User: What chemical problem does this site on the DUF934 domain-containing protein from Gammaproteobacteria pose for a binder?

Advisor: It is a largely helical surface with neighbouring loops, where aromatic and aliphatic side chains lie among arginines and other polar groups. A binder has to cover the greasy parts while leaving the polar ones either water or a partner. All structures and outcomes here are computed, not measured.

User: The target sequence is: MQLIKDKQVTQDNWAYIVDETPLKADYIIVSLVRWQQEREQLSKVKHLGLRLESDVELDEIASDLSHFQLIELYIPVFTDGRAFTHARLLRSRYGYTGDIRASGDFMRDQVFYLNRVGVSSFELNDQDNAQQVIQSMSDFSVDSQESVA

The starting design, a 92-residue minibinder, is: SEPFERLKSLLKAIKYAVEKFDPEDSDIVYSYYSSQVSDSLSLVKSLSKEEREEVIEIIDRVLEKLKKAGPSKSREVLIERLEEMKKYLEKS

Modelled complex:
């Protein structure tokens, strides 16, 4: 797994903690279910992330967003486009300033658009060329630049 | 069929975006979906008559919601792309 953050290949210090696994001290990402069950304990973690499934209702977690330094938007299949809407809402409606991470099944050509809607880091598989993906986010496109902006 | 399910997923995602956004917040997301509708036009040829009729009905519902949303350049482009797809569906 490769991580791109802020258009640079970056070492990933975060770990997603599956629901049955004991909590680690810091730099952990938890499920929404686990956050709801262990809110008081998790609120003490200095670097806490939240993994959201594509069917999340953001209104239900909006008041909790300040607890998280990272929101992971998990994309179960590349045709599920709801992460685009969620990323935009997090930035525009809810004013979220932390890292928004895309993970799961997304295509390399979606990265440009995910970044423009507010995604700031990307989990790539080992088969992807991270430098080509970074370049694609910076490539000039007259129509795409004007349309997206 | 797989083309049918992919078109339904795309249209469902567009409907979701229209339901969630104010027009001013939507321009980037609508621009993405406009490109996806254009890229998906080739899938129309693989649909049965019954599948085409169902996709047309879904497009009409999405268009109705889009036209009620406040005006924006990205909304107009998305409407145009959806109407183009509908025309392709109706011809074949």
């Amino acid at each position: 797994m490769q991580l791109i953050k802020d258009k640079q290949v970056t070492q990933d210090n975060w770990a997603y903690i599956v629901d049955e696994t004991p909590l680690k001290a810091d730099y952990i990402i938890v499920s929404l279910v686990r956050w709801q069950q262990e809110r008081e304990q998790l609120s003490k973690v200095k670097h806490l992330g939240l993994r959201l499934e594509s069917d999340v209702e953001l209104d239900e977690i909006a008041s909790d967003l300040s607890h998280f330094q990272l929101i992971e938007l998990y994309i179960p299949v590349f045709t599920d486009g709801r992460a685009f809407t969620h990323a935009r809402l997090l930035r525009s409606r809810y004013g979220y300033t932390g890292d928004i991470r895309a993970s799961g099944d997304f295509m390399r050509d979606q990265v440009f658009y995910l970044n423009r809607v507010g995604v700031s880091s990307f989990e790539l598989n080992d088969q992807d060329n991270a430098q080509q993906v970074i370049q694609s986010m910076s490539d000039f496109s007259v129509d795409s630049q004007e349309s997206v902006a | 069929s797989e083309p049918f399910e992919r078109l339904k997923s795309l249209l469902k995602a567009i409907k979701y975006a229209v339901e969630k956004f104010d027009p001013e917040d939507s321009d980037i997301v609508y621009s993405y979906y406009s490109s996806q509708v254009s890229d998906s036009l080739s899938l129309v040829k693989s649909l049965s008559k019954e599948e085409r009729e169902e996709v047309i009905e879904i497009i009409d519902r999405v268009l109705e919601k889009l036209k009620k949303a406040g005006p924006s350049k990205s909304r107009e482009v998305l409407i145009e792309r959806l109407e183009e797809m509908k025309k392709y569906l109706e011809k074949s």

Should I28H, in the binder's second helix, be considered a gain-of-binding mutation?

Advisor: No, it is predicted to lose binding. Ile28 rests against the target's Arg116 and Val117, whereas the histidine mutant cannot be placed on the target with confidence. A polar ring is probably a poor match for a valine and the hydrocarbon stem of an arginine. The starting design remains the current lead.

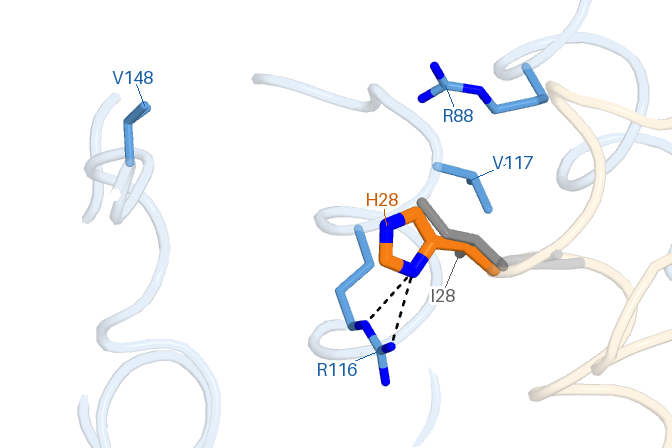
I28H beside the target's Arg88, Arg116, Val117 and Val148, with the old side chain in gray, the new one in orange and target residues in blue. Here and below, any dashes link polar atoms that lie close in one sampled model; the text follows the consensus of the predictions, so the two can differ.

User: Tell me whether R6D, in the first helix, leaves the binder better or worse off than the current lead.

Advisor: Neither; predicted binding looks about equal. Arg6 only grazes the target's Phe78 and Thr79, and aspartate grazes just Thr79. The charge seems to matter little at this edge of the interface. The mutation is not kept.

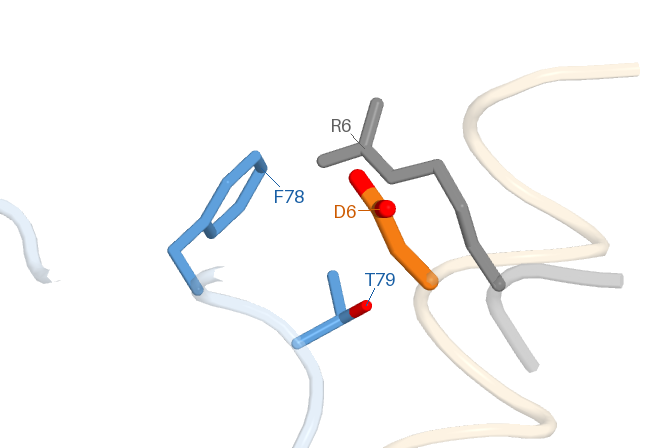
R6D near the target's Phe78 and Thr79.

User: Does the A13L mutant, also in the first helix, lose affinity for the target?

Advisor: No, modelled affinity is preserved. Ala13 sits against the target's Gly81, and leucine reaches Arg82 as well. Meanwhile, hydrogen bonds disappear between the binder's Asp25 and the target's Arg88, and between the binder's Tyr32 and the target's Gln110. The gain and losses may cancel, and alanine stays.

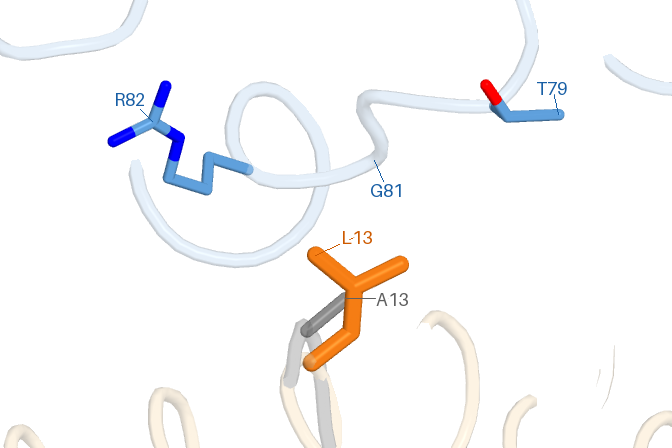
A13L with the target's Thr79, Gly81 and Arg82.

User: Indicate whether K20H, late in the first helix, raises, lowers or preserves binding.

Advisor: It lowers predicted binding. Lys20 forms a salt bridge with the target's Glu57, lies against Thr85 and makes a backbone hydrogen bond with Arg93. Histidine keeps the Arg93 bond and touches Leu89, but gives up the other two. Being shorter and mostly uncharged, it probably cannot replace lysine opposite the glutamate. The binder's Arg6 and Leu10 gain backbone hydrogen bonds with the target's Thr79, but its Val29 loses contact with Arg88. Lysine stays.

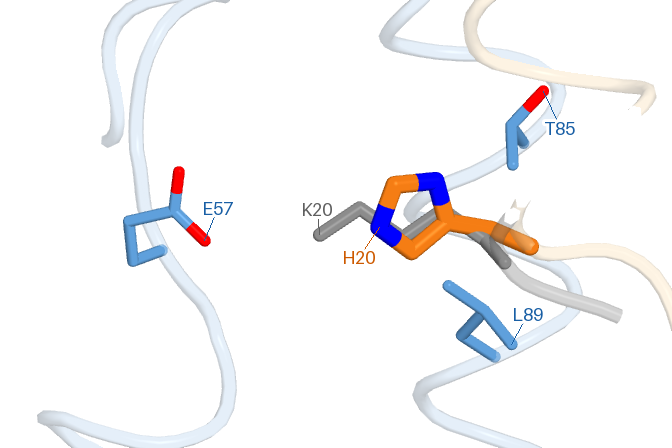
K20H with the target's Glu57, Thr85 and Leu89.

User: Determine whether binding rises after I28Q in the second helix.

Advisor: No, it is expected to fall. As with histidine, no reliable binding arrangement emerges to replace the one in which Ile28 meets the target's Arg116 and Val117. Glutamine is flexible but still polar, which again suggests that this patch favors hydrocarbon. The current lead is unchanged.

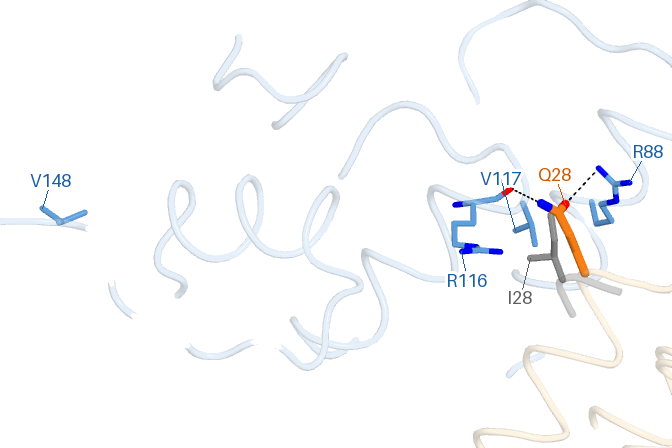
I28Q with the target's Arg88, Arg116, Val117 and Val148.

User: Should S31M, further along that helix, count as a gain-of-binding mutation?

Advisor: Yes, it gains binding in the prediction. Ser31 has no consistent partner, while the longer methionine just brushes the target's Val148. The binder's Asp27 also settles against the target's Arg88 in a salt bridge, as Asp25 loses its hydrogen bond to that arginine. Methionine's own contact is so light that the benefit may be indirect. This mutant becomes the current lead.

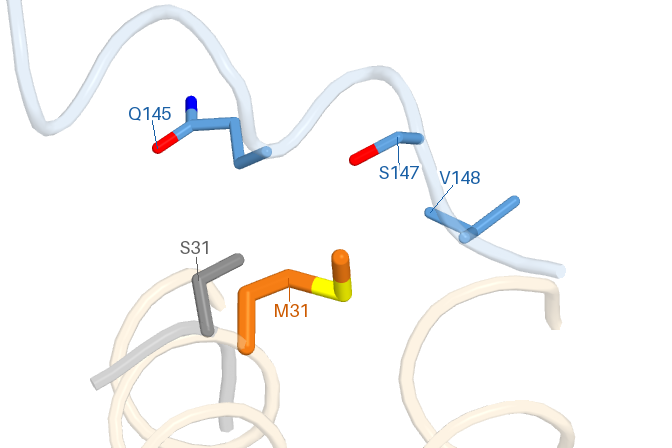
S31M near the target's Gln145, Ser147 and Val148.

User: Does the Y32L mutant, changed one position along, bind better or worse than the current lead?

Advisor: Much worse, by prediction. Tyr32 nestles against the target's Phe84 and Tyr113. With leucine, the binder shifts on the target and residue 32 merely skims Arg116 and Val117. A broad, flat ring likely fits against those aromatic residues in a way that a short, branched chain cannot. Tyrosine stays.

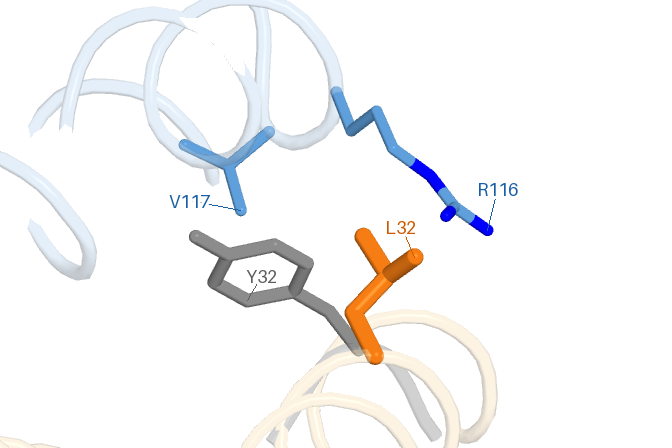
Y32L near the target's Arg116 and Val117, with the old binder laid onto the new pose.

User: Does the L10F mutant, back in the first helix, lose affinity?

Advisor: No, computed affinity is about the same. Leucine and phenylalanine both make only glancing contact with the target's Thr79, so the ring finds little extra to cover. The binder's Ser9 gains hydrogen bonds to Thr79 and its Arg6 moves against that residue, but Asp27 loses its salt bridge to the target's Arg88. The mutation is not carried forward.

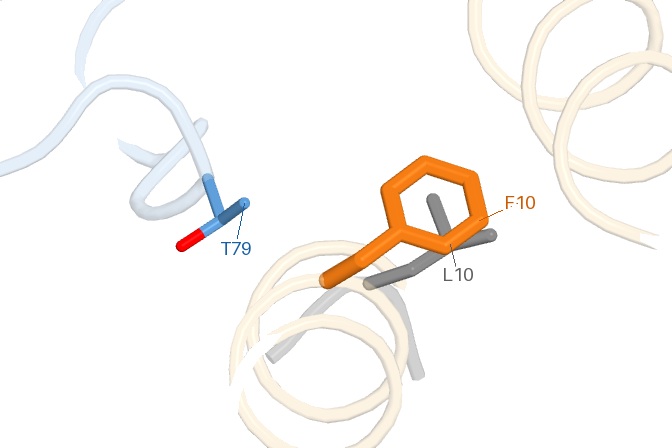
L10F beside the target's Thr79.

User: Does I28L, in the second helix, raise, lower or preserve binding?

Advisor: It lowers modelled binding. Both side chains lie against the target's Arg116, so the contacts do not explain the drop. Leucine is similarly hydrophobic but branches further from the backbone. Taken with histidine and glutamine, this suggests that the position depends on isoleucine's shape as well as its greasiness, and Ile28 stays.

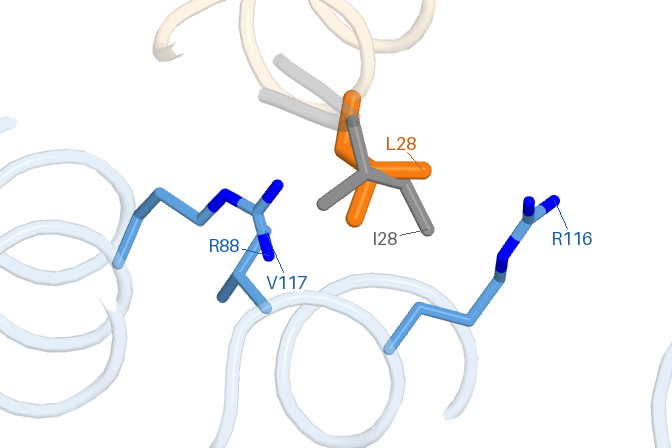
I28L with the target's Arg88, Arg116 and Val117.

User: Determine whether binding rises after Y16K in the first helix.

Advisor: No, predicted binding falls sharply. Tyr16 lies against the target's Arg82, Thr85 and His86, and hydrogen bonds to His86 and the backbone of Val56. The lysine mutant has no dependable position on the target. Lysine lacks the ring that spans these residues, which probably accounts for much of the loss, and its charge may be unwelcome near Arg82. The current lead stands.

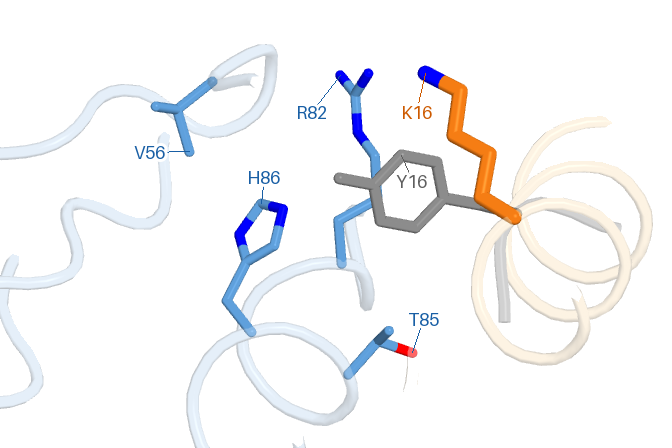
Y16K with the target's Val56, Arg82, Thr85 and His86, the mutant laid onto the earlier design's pose.

User: Should L10V, in the same helix, be considered a gain-of-binding mutation?

Advisor: Yes, it is predicted to gain binding. Where leucine only brushes the target's Thr79, valine packs against it, and the two backbones form a hydrogen bond. The binder's Arg6 and Ser9 also engage Thr79, while Asp27 loses the target's Arg88 and Lys20 loses Thr85. Phenylalanine brings similar Arg6 and Ser9 contacts without a gain, so the difference may be that a smaller side chain lets residue 10 itself approach the target's loop. The current lead now carries S31M and L10V.

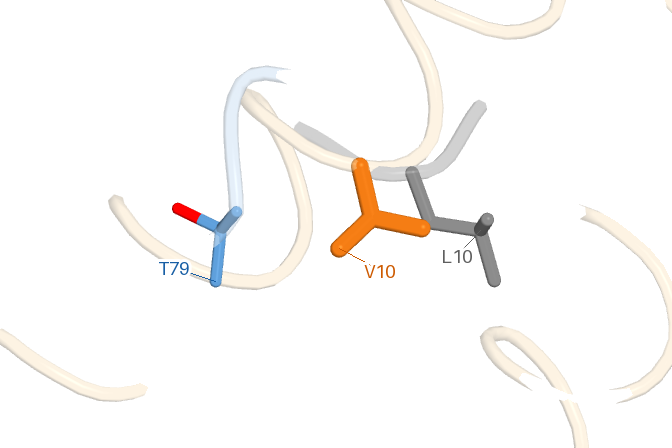
L10V beside the target's Thr79.

User: With Y16E in the first helix and M31W in the second, does the binder hold the target more or less tightly than the current lead does?

Advisor: Far less tightly, according to the prediction. Glutamate forms a salt bridge with the target's Arg82 but gives up tyrosine's packing and hydrogen bonds. Met31 has no stable contact in the current lead, and tryptophan only grazes the target's Gln145. The binder's Lys12 also comes near the like-charged Arg82, and salt bridges from Lys20 to the target's Glu57 and from Asp25 to its Arg93 vanish. Blame cannot be divided between the mutations, though losing the ring is a likely cause given Y16K. Neither is kept.

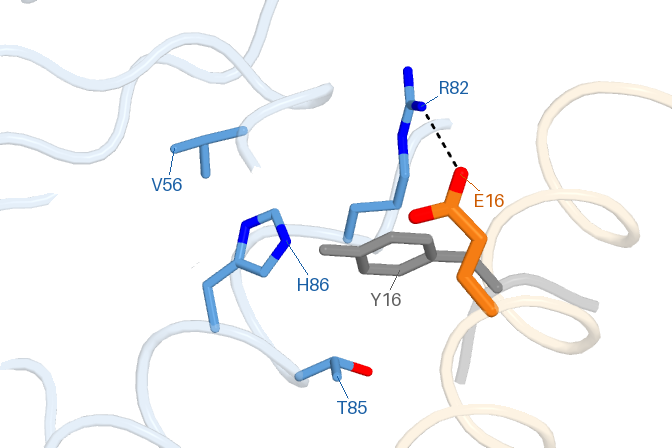
Y16E with the target's Val56, Arg82, Thr85 and His86.

User: Does the D39L mutant, later in the second helix, lose affinity?

Advisor: Yes, a great deal of predicted affinity is lost. Neither aspartate nor leucine makes lasting contact with the target, so the interface offers no explanation. An effect on the binder's own structure or charge balance is possible, but that is conjecture. Asp39 stays.

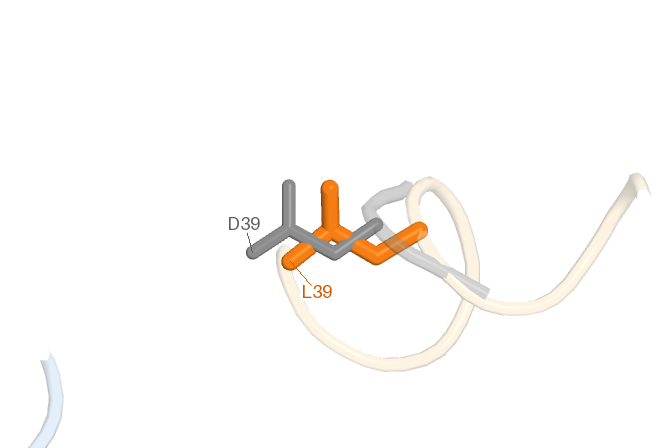
D39L, with no target residue close enough to be drawn.

User: Indicate whether Y32M, in that same helix, raises, lowers or preserves binding.

Advisor: It lowers computed binding. Methionine still reaches the target's Phe84 and Tyr113, but the hydrogen bond from tyrosine to Gln110 is gone. The binder's Lys20 picks up contact with the target's Leu89, without making up the loss. As with leucine, hydrocarbon bulk seems an incomplete substitute for a ring tipped with a hydroxyl. The mutant is set aside.

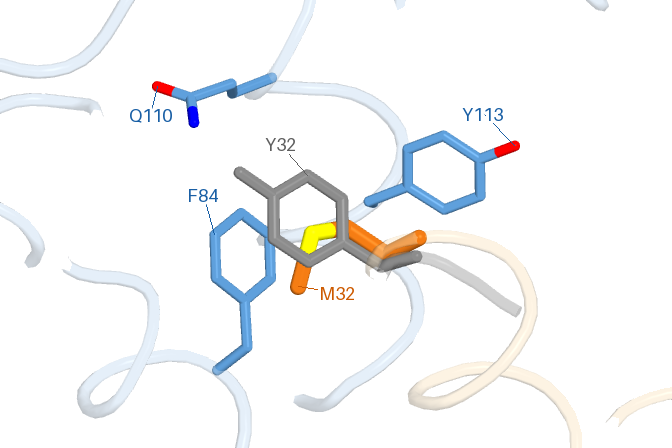
Y32M with the target's Phe84, Gln110 and Tyr113.

User: Does binding rise after the neighbouring mutations Y32I and Y33R, made together?

Advisor: No, it is expected to fall steeply. Ile32 keeps the target's Tyr113 but loses Phe84 and Gln110. Arg33 preserves Tyr33's packing and hydrogen bond at the target's Gly81 and adds contact with Phe84, but drops a hydrogen bond to Thr85. In the first helix, Ser9 loses its bonds to the backbone of the target's Thr79 and Asp80, and Val10 loses its packing on Thr79. The result fits the other Tyr32 replacements, but arginine's share is unknown. Both tyrosines stay.

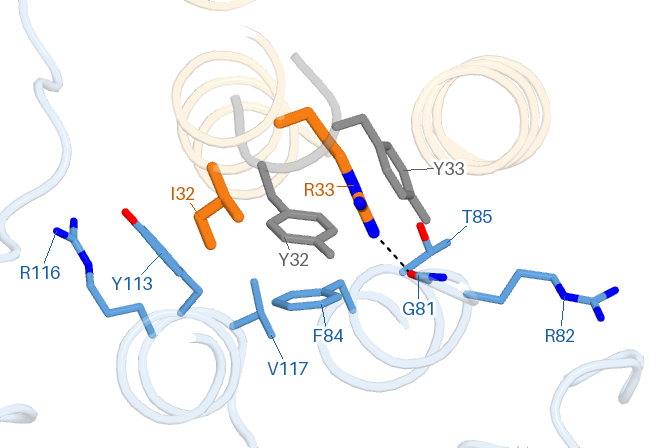
Y32I and Y33R with the target's Gly81, Arg82, Phe84, Thr85, Tyr113, Arg116 and Val117.

User: Should R6A in the first helix, combined with F21L in the loop after it, be considered a gain-of-binding pair?

Advisor: Yes, the pair gains modelled binding. Arg6 lies against the target's Thr79, which alanine scarcely reaches, while Leu21 covers Thr85, Arg88 and Leu89 just as Phe21 does. The binder's Asp22 takes over from Asp25 in a salt bridge with the target's Arg93, and Asp25 now rests on Arg88 and hydrogen bonds to Ser92. The binder's Ala17 and Tyr33 lose contacts with Thr85. A smaller residue 21 may let the loop settle better, but neither mutation appears alone, so the credit goes to the pair. Both are kept.

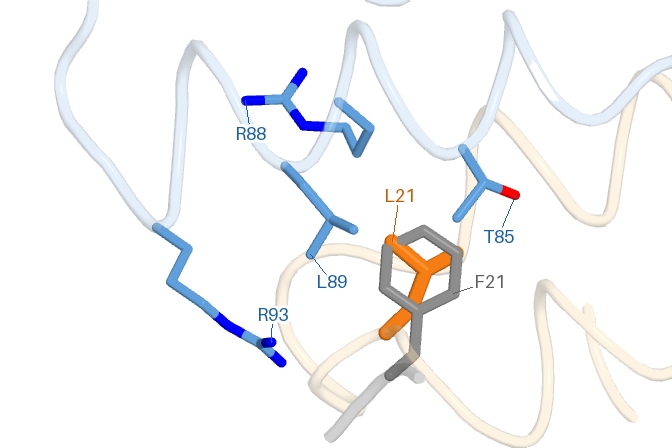
F21L with the target's Thr85, Arg88, Leu89 and Arg93.

User: Which design is best overall?

Advisor: That last mutant, which carries R6A, L10V, F21L and S31M. It is predicted to bind far better than the starting design, with a confidently modelled interface.

Its sequence is: SEPFEALKSVLKAIKYAVEKLDPEDSDIVYMYYSSQVSDSLSLVKSLSKEEREEVIEIIDRVLEKLKKAGPSKSREVLIERLEEMKKYLEKS

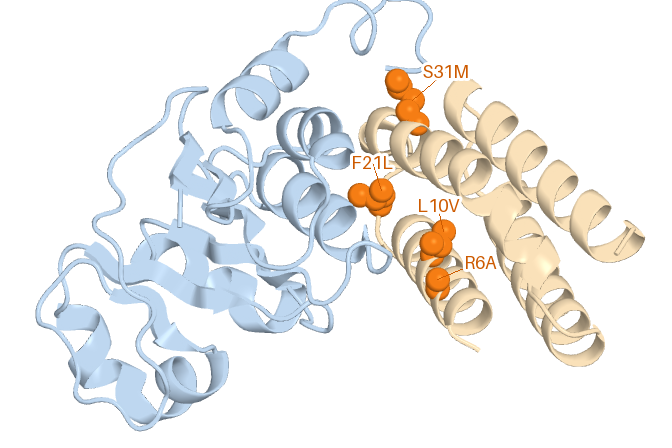
The final complex, with the target in pale blue, the binder in pale orange and side chains that differ from the start as orange spheres.

User: What does this target want from a binder?

Advisor: The predictions favor tyrosines at binder positions 16 and 32, each combining ring packing with hydrogen bonding. Tyr16 serves the target's Val56, Arg82, Thr85 and His86, and Tyr32 serves Phe84, Gln110 and Tyr113. They also favor isoleucine at 28, against the target's Arg116 and Val117, and lysine at 20, opposite its Glu57.

Around that core, the best model has the binder's Ser9 and a compact Val10 on the target's Thr79 loop, Ala13 and Tyr33 on Gly81, and Val29 on Phe84 and Arg88. A hydrophobic residue at 21 covers the target's Thr85, Arg88 and Leu89, while the binder's Asp22 and Asp25 meet Arg93 and Ser92. Methionine is favored over serine at 31 despite little direct contact, and positions 6 and 13 appear tolerant.

The predictions disfavor charged replacements for Tyr16, nonaromatic ones for Tyr32, polar residues or even leucine at 28, and histidine at 20. They also disfavor leucine in place of Asp39, a residue that seems to matter without holding the target at all.